# Tuning a nanobody against a DUF503 family protein

A phenylalanine, the only aromatic residue in a site rich in charged side chains, stood out on a helix of the target, a bacterial DUF503 family protein. The binder was a nanobody (VHH), and each variant was made from the best design so far, the current lead. However believable they look, all structures and binding effects here were computed, not measured.

Target sequence: MDDIRVTTGMLVLDLRLPHATSLKERRQELRSLLDRLRRLEFAAAQVGPADLQQRAFVAVSTVSGAPAQLEERLDQAEALAFGTAFEVSVLRRETGVWSGPSAW

Starting nanobody: EVQLVESGGGLVQAGGSLRLSCAASGFTVSSYPMYWYRQAPGKQRVVVASISKSGTPVYSNSVKGRFTISRDNAKNTVYLQMNSLKPEDTAVYYCARQGDPGSSVLDHWGQGTQVTVSS

The two are predicted to dock like this:
Amino acid sequence: MDDIRVTTGMLVLDLRLPHATSLKERRQELRSLLDRLRRLEFAAAQVGPADLQQRAFVAVSTVSGAPAQLEERLDQAEALAFGTAFEVSVLRRETGVWSGPSAW
Amino acid sequence: EVQLVESGGGLVQAGGSLRLSCAASGFTVSSYPMYWYRQAPGKQRVVVASISKSGTPVYSNSVKGRFTISRDNAKNTVYLQMNSLKPEDTAVYYCARQGDPGSSVLDHWGQGTQVTVSS
Repeated sequence: MDDIRVTTGMLVLDLRLPHATSLKERRQELRSLLDRLRRLEFAAAQVGPADLQQRAFVAVSTVSGAPAQLEERLDQAEALAFGTAFEVSVLRRETGVWSGPSAW
Repeated sequence: EVQLVESGGGLVQAGGSLRLSCAASGFTVSSYPMYWYRQAPGKQRVVVASISKSGTPVYSNSVKGRFTISRDNAKNTVYLQMNSLKPEDTAVYYCARQGDPGSSVLDHWGQGTQVTVSS
């Protein structure tokens, strides 16, 4: 009757800071974003090529037992990224659902 | 078949307004996160605004306070109201839908509509 339901979500973000004058400036913006994502209890990491002066890639993931809550969480992560100084492209937004056996 | 058709672009003077429309078919707009992107010549497409399944809007920092995303479920259409336009808003604007699992977000979008803001 009741299923174990696990919903997972992942974002891959392409972040550009086109007027950055140094790698330090870009690193500060990226650290701020990662710190805020982690404070909201997302798993978040810089991925792909490192040390690009004007560009960085970030992966974000989360898990929930409720599909609607997962979608709201991914919306929160996007909102955080959209609100930074980065020009953002969402390369991937992926959700997965696993349903276990019915209630025992 | 999923289709998105943007309209409402044009030439406008700085400080002016335009309203873009994105007519959707083959799916229900309230069932997917919907996005507006823009692409200036020689640059990549970047997000401008999104509207969640529940209707919550989000804006990029560059347009916050000037642009408003909305949707009309009865017409299956998403809108972008653009006020206080600046020359740097000049771009082709695209409507996009979140892709299916395992695919790119950008697998479902329209042909774009040109917005040109003169100084």

Numbering ran sequentially along each chain, with no antibody scheme applied.

## 1. p.Tyr35Trp and p.Tyr59Thr

The first variant enlarged the ring at binder position 35 in CDR1 and removed the one at 59 in CDR2. Neither tyrosine had assignable partners, because the starting nanobody could not be placed reliably on the target. The pair was predicted to diminish binding and was dropped. Placement stayed uncertain, leaving no contacts to explain why.

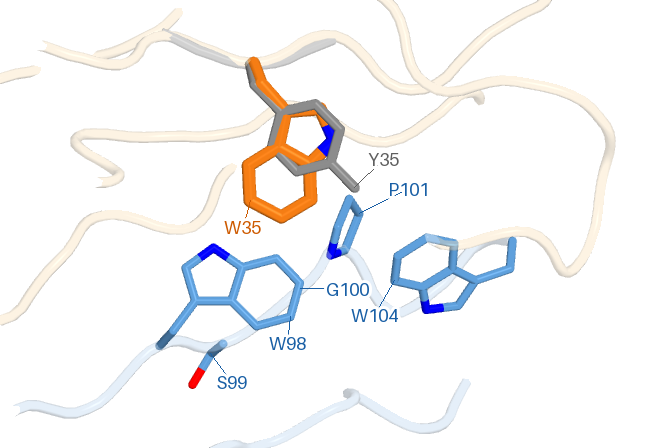
The p.Tyr35Trp replacement, old side chain in gray and new in orange, with target Trp98, Pro101 and Trp104 in blue. In every panel, a dashed line is a polar contact in that particular model; the text follows the consensus of the predictions, so the two can differ.

## 2. p.Gln98Asp

Binder Gln98 in CDR3, also without known partners, became a shorter, negatively charged aspartate. Predicted binding diminished, so the starting design remained the current lead. No trustworthy complex emerged to suggest a cause.

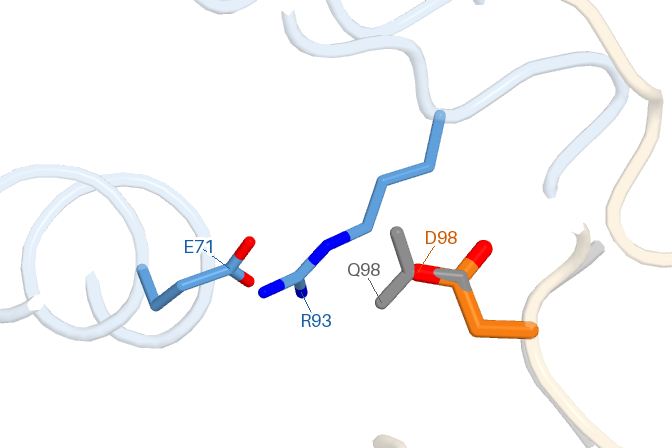
The p.Gln98Asp replacement with target Glu71 and Arg93.

## 3. p.Gly102Val

A branched valine replaced the binder's flexible CDR3 Gly102, whose contacts were undefined. This was predicted to diminish binding, and glycine stayed. Valine may have restricted the loop's shape, but the variant had no dependable placement to check that against.

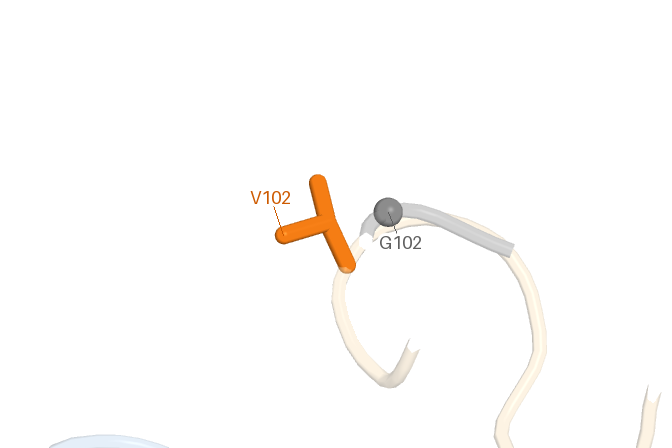
The p.Gly102Val replacement, with no target residue near enough to draw.

## 4. p.Ser103Asp

Next door in CDR3, binder Ser103, likewise with no established partner, became aspartate. The replacement was predicted to boost binding, and this variant became the current lead.

The nanobody now had a credible position, with a backbone hydrogen bond linking its Asp103 to target Arg92. A negative charge may have suited the neighborhood of target Arg92 and Arg93, although Asp103 showed no salt bridge.

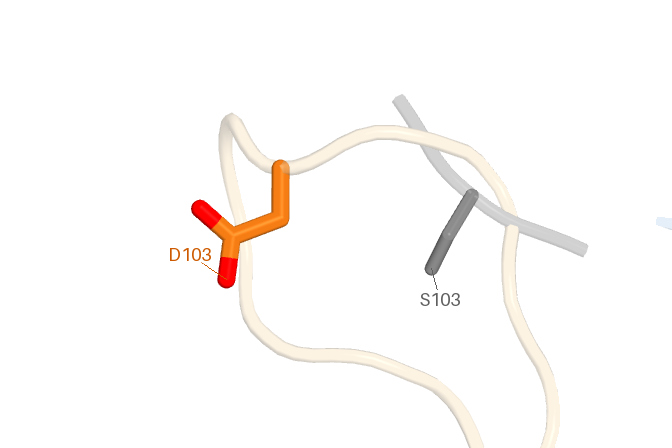
The p.Ser103Asp replacement, with no target residue in drawing range.

## 5. p.Ser50Lys and p.Gln98Arg

Binder Ser50 in CDR2 hydrogen-bonded to target Glu78, while binder Gln98 rested against target Arg93. Giving both long, positive side chains was predicted to diminish binding, and neither was kept.

The complex became uncertain again. Arginine may have repelled target Arg93, or lysine may have been too long for the serine's space, but the effects could not be separated.

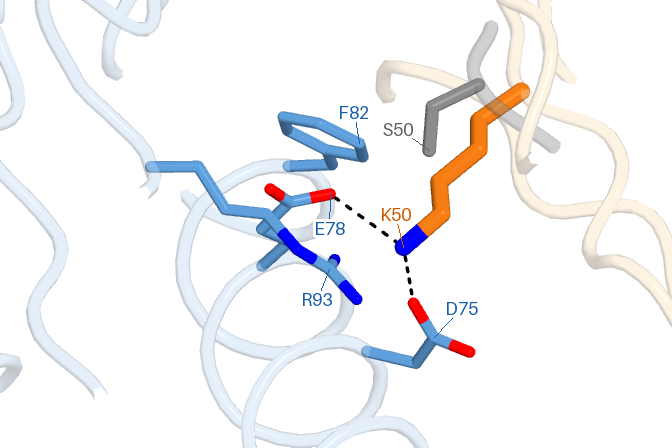
The p.Ser50Lys replacement with target Asp75, Glu78, Phe82 and Arg93.

## 6. p.Ser52Arg and p.Lys53His

These CDR2 replacements faced the target's acidic helical surface, where binder Ser52 hydrogen-bonded to Asp75 and binder Lys53 formed a salt bridge with Glu71. Computed binding diminished, and the current lead stood.

No reliable arrangement was found. Histidine, shorter than lysine and mostly neutral, probably could not preserve the bridge, and arginine may have crowded position 52 despite its complementary charge.

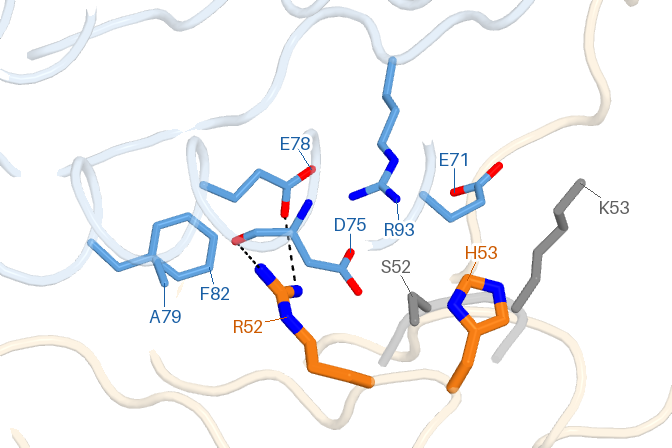
The p.Ser52Arg and p.Lys53His replacements with target Glu71, Asp75 and Glu78.

## 7. p.Gly99Asp and p.Asp100Glu

In the binder's CDR3, Gly99 grazed target Arg92, and Asp100 shared a backbone hydrogen bond with it. Adding one acid and lengthening the other was predicted to diminish binding, so both changes were discarded.

The nanobody lost its defined position. Extra negative charge near an arginine was apparently not enough, perhaps because the loop needed glycine's flexibility.

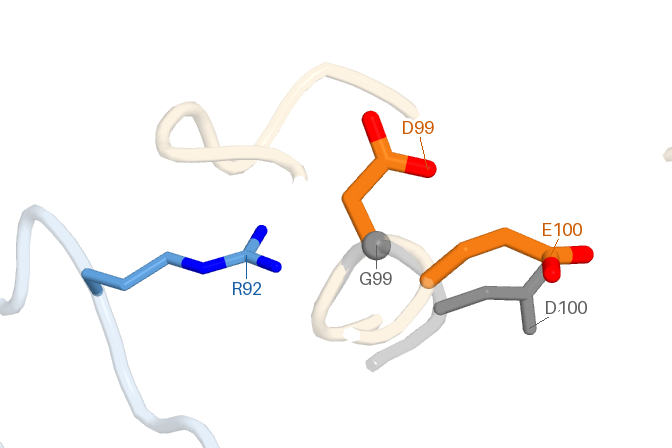
The p.Gly99Asp and p.Asp100Glu replacements with target Arg92.

## 8. p.Tyr35Pro and p.Ser52Val

Binder Tyr35 hydrogen-bonded to target Glu78 and lay against both it and Val90, while binder Ser52 bonded to target Asp75. Substituting proline and valine was predicted to diminish binding sharply, and the variant was set aside.

Its contacts could not be assigned. Both replacements removed a hydroxyl that had engaged a target carboxylate, and proline may also have distorted the backbone.

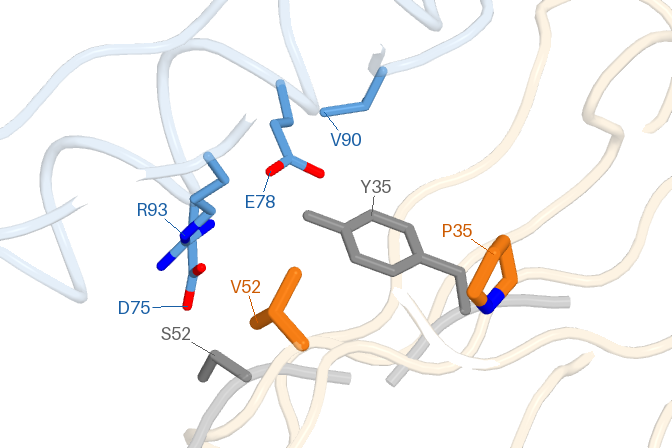
The p.Tyr35Pro and p.Ser52Val replacements with target Asp75, Glu78, Val90 and Arg93.

## 9. p.Ser52Glu

Here binder Ser52, the hydrogen-bond partner of target Asp75, was changed alone. Glutamate greatly diminished predicted binding, so serine was retained.

There was no convincing complex, but an acid beside target Asp75 would plausibly be repelled. A preference for a small hydrogen-bond donor would also fit the arginine and valine variants, though each carried a second replacement.

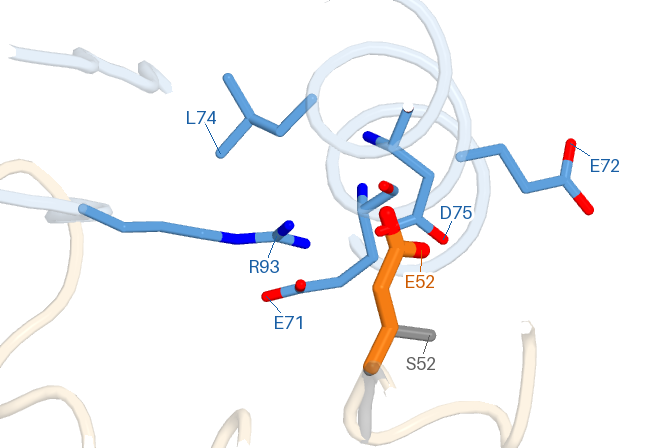
The p.Ser52Glu replacement with target Glu71, Glu72, Leu74 and Asp75.

## 10. p.Pro33Lys and p.Gln98Asp

Binder Pro33 in CDR1 and Gln98 in CDR3 both leaned on target Arg93, and they received opposite charges. Together the replacements were predicted to boost binding, and both entered the current lead.

Binder Lys33 formed salt bridges with target Asp75 and Glu78, while binder Asp98 bridged to target Arg93. Lys33 also lay near that arginine, a repulsion Asp98 may have softened. Elsewhere, binder Asn61 gained a hydrogen bond to the backbone of target Thr84, and the bonds from binder Ser52 to target Asp75 and binder Asp103 to target Arg92 disappeared. Since p.Gln98Asp alone had diminished the starting design's predicted binding, any benefit from it probably depended on context.

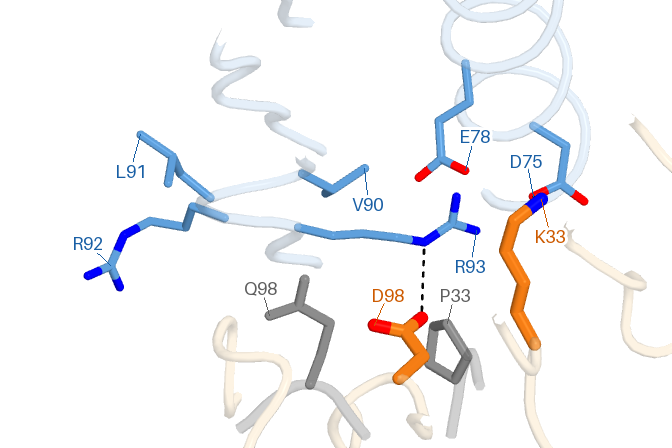
The p.Pro33Lys and p.Gln98Asp replacements with target Asp75, Glu78 and Arg93.

## 11. p.Gly102Val and p.Ser104Trp

Binder Gly102 and Ser104 in CDR3 only brushed target Thr95 and Arg92, respectively. Making both larger and more hydrophobic was predicted to diminish binding severely, and the current lead was unchanged.

The variant could not be positioned with confidence. Light contact need not mean spare room, and this loop may have been unable to accommodate the bulk.

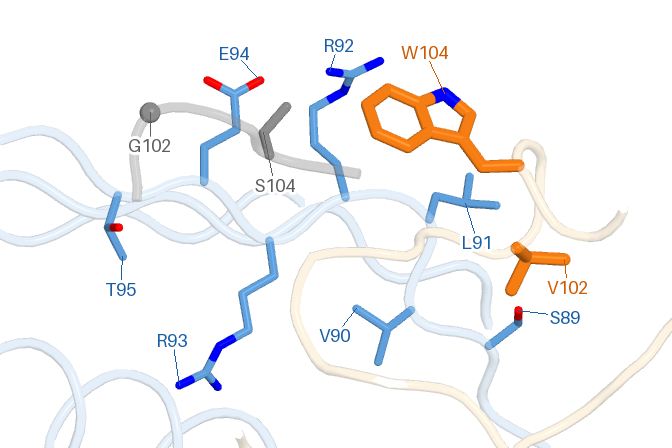
The p.Gly102Val and p.Ser104Trp replacements with target residues Ser89 through Thr95.

## 12. p.Tyr35Val and p.Asp98Thr

Valine replaced binder Tyr35, which hydrogen-bonded to target Glu78, and threonine replaced binder Asp98, the salt-bridge partner of target Arg93. Modelled binding diminished steeply, so neither was carried forward.

No clear binding mode remained. Valine lacks the hydroxyl and threonine the charge, so the nanobody probably lost holds on both helix and strand.

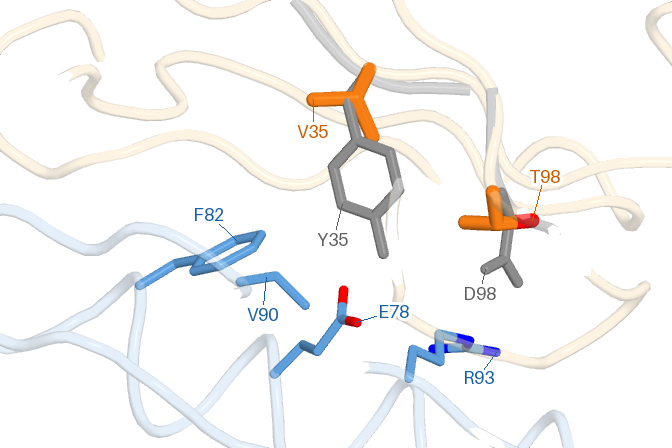
The p.Tyr35Val and p.Asp98Thr replacements with target Glu78, Phe82, Val90 and Arg93.

## 13. p.Ser104Thr

Binder Ser104, in glancing contact with target Arg92, gained a methyl group while keeping its hydroxyl. This was predicted to diminish binding, and serine stayed.

Thr104 skimmed target Arg93 and Glu94 instead, and binder framework Val46 gained packing against target Val88. Branching may have nudged the loop, but the contacts did not clearly explain the decline.

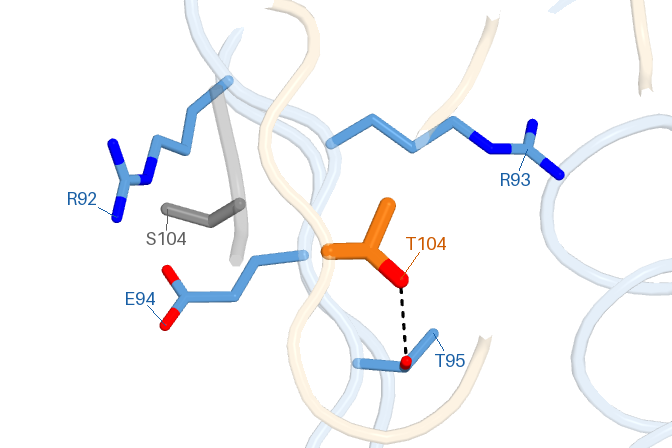
The p.Ser104Thr replacement with target Arg92, Arg93, Glu94 and Thr95.

## 14. p.Lys33Pro

Binder Lys33, which bridged target Asp75 and Glu78 near Arg93, reverted to proline while binder Asp98 remained. The reversal was predicted to diminish binding greatly, so lysine was kept.

Without it, the nanobody had no dependable placement. This isolated Lys33 as important in this background, most likely through its salt bridges, though it did not establish what Asp98 added.

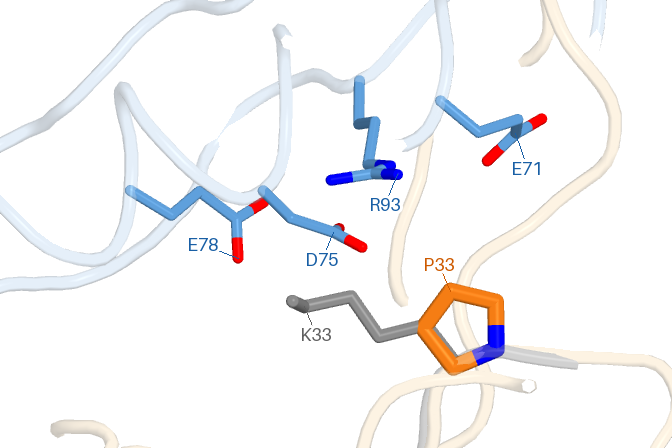
The p.Lys33Pro replacement with target Glu71, Asp75, Glu78 and Arg93.

## 15. p.Tyr59Val

Binder Tyr59 in CDR2 made only faint contact with target Phe82, the site's phenylalanine. A smaller valine was predicted to boost binding and joined the current lead.

Val59 touched Phe82 just as lightly, and binder Asn61 lost its hydrogen bonds to the backbones of target Gly83 and Thr84. The contacts therefore did not account for the gain, although removing an underused ring may have let nearby residues settle.

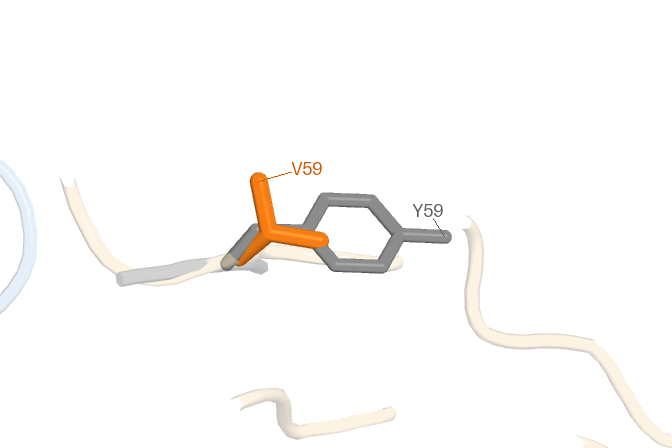
The p.Tyr59Val replacement, with no target residue close enough to show.

## 16. p.Ser104Phe

In the current lead, binder Ser104 now hydrogen-bonded to target Arg92, nestled against Arg92 and Glu94, and paired backbone to backbone with Arg93. Phenylalanine in its place was predicted to diminish binding and was not adopted.

Phe104 kept only a marginal contact with target Arg92. The ring probably held the loop off the strand, consistent with the other variants that enlarged this position.

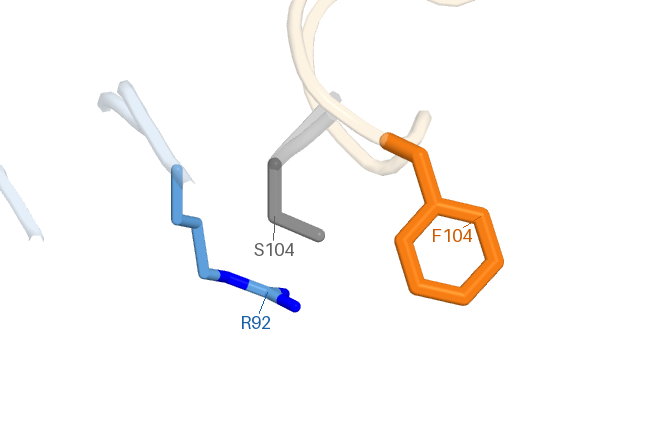
The p.Ser104Phe replacement with target Arg92.

## The resulting design and what the target favored

Variant 15 was the best overall, carrying p.Pro33Lys, p.Tyr59Val, p.Gln98Asp and p.Ser103Asp. Together these were predicted to boost binding greatly over the start, although confidence in the modelled interface was only moderate.

Final nanobody: EVQLVESGGGLVQAGGSLRLSCAASGFTVSSYKMYWYRQAPGKQRVVVASISKSGTPVVSNSVKGRFTISRDNAKNTVYLQMNSLKPEDTAVYYCARDGDPGDSVLDHWGQGTQVTVSS

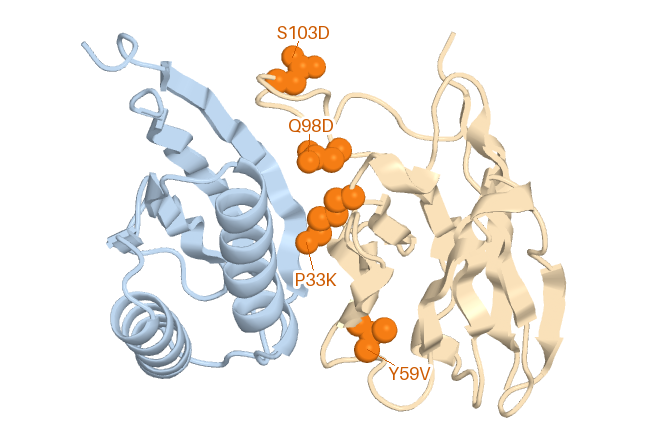
The whole final complex, with the target pale blue, the binder pale orange and side chains that differ from the start as orange spheres.

The predictions favored matching charge locally. The target's acidic helical face suited lysines at binder positions 33 (for Asp75 and Glu78) and 53 (for Glu71), along with a hydrogen-bonding tyrosine at 35 (for Glu78). Near target Arg92 and Arg93, they favored aspartate at binder position 103, aspartate at 98 when accompanied by Lys33, and a small serine at 104.

The binder's framework also carried part of the modelled interface, with Tyr37 and residues 44 to 47 along target Arg16 and Glu87 to Val90. Binder Val47, with Val58 from CDR2, supplied hydrophobic packing against target Phe82. None of these positions was varied.

The predictions argued against an acid at binder position 52, a return to proline at 33 and larger side chains at 104. With less certainty, since most of the evidence came from paired replacements, they also disfavored losing binder Tyr35 or the CDR3 glycines.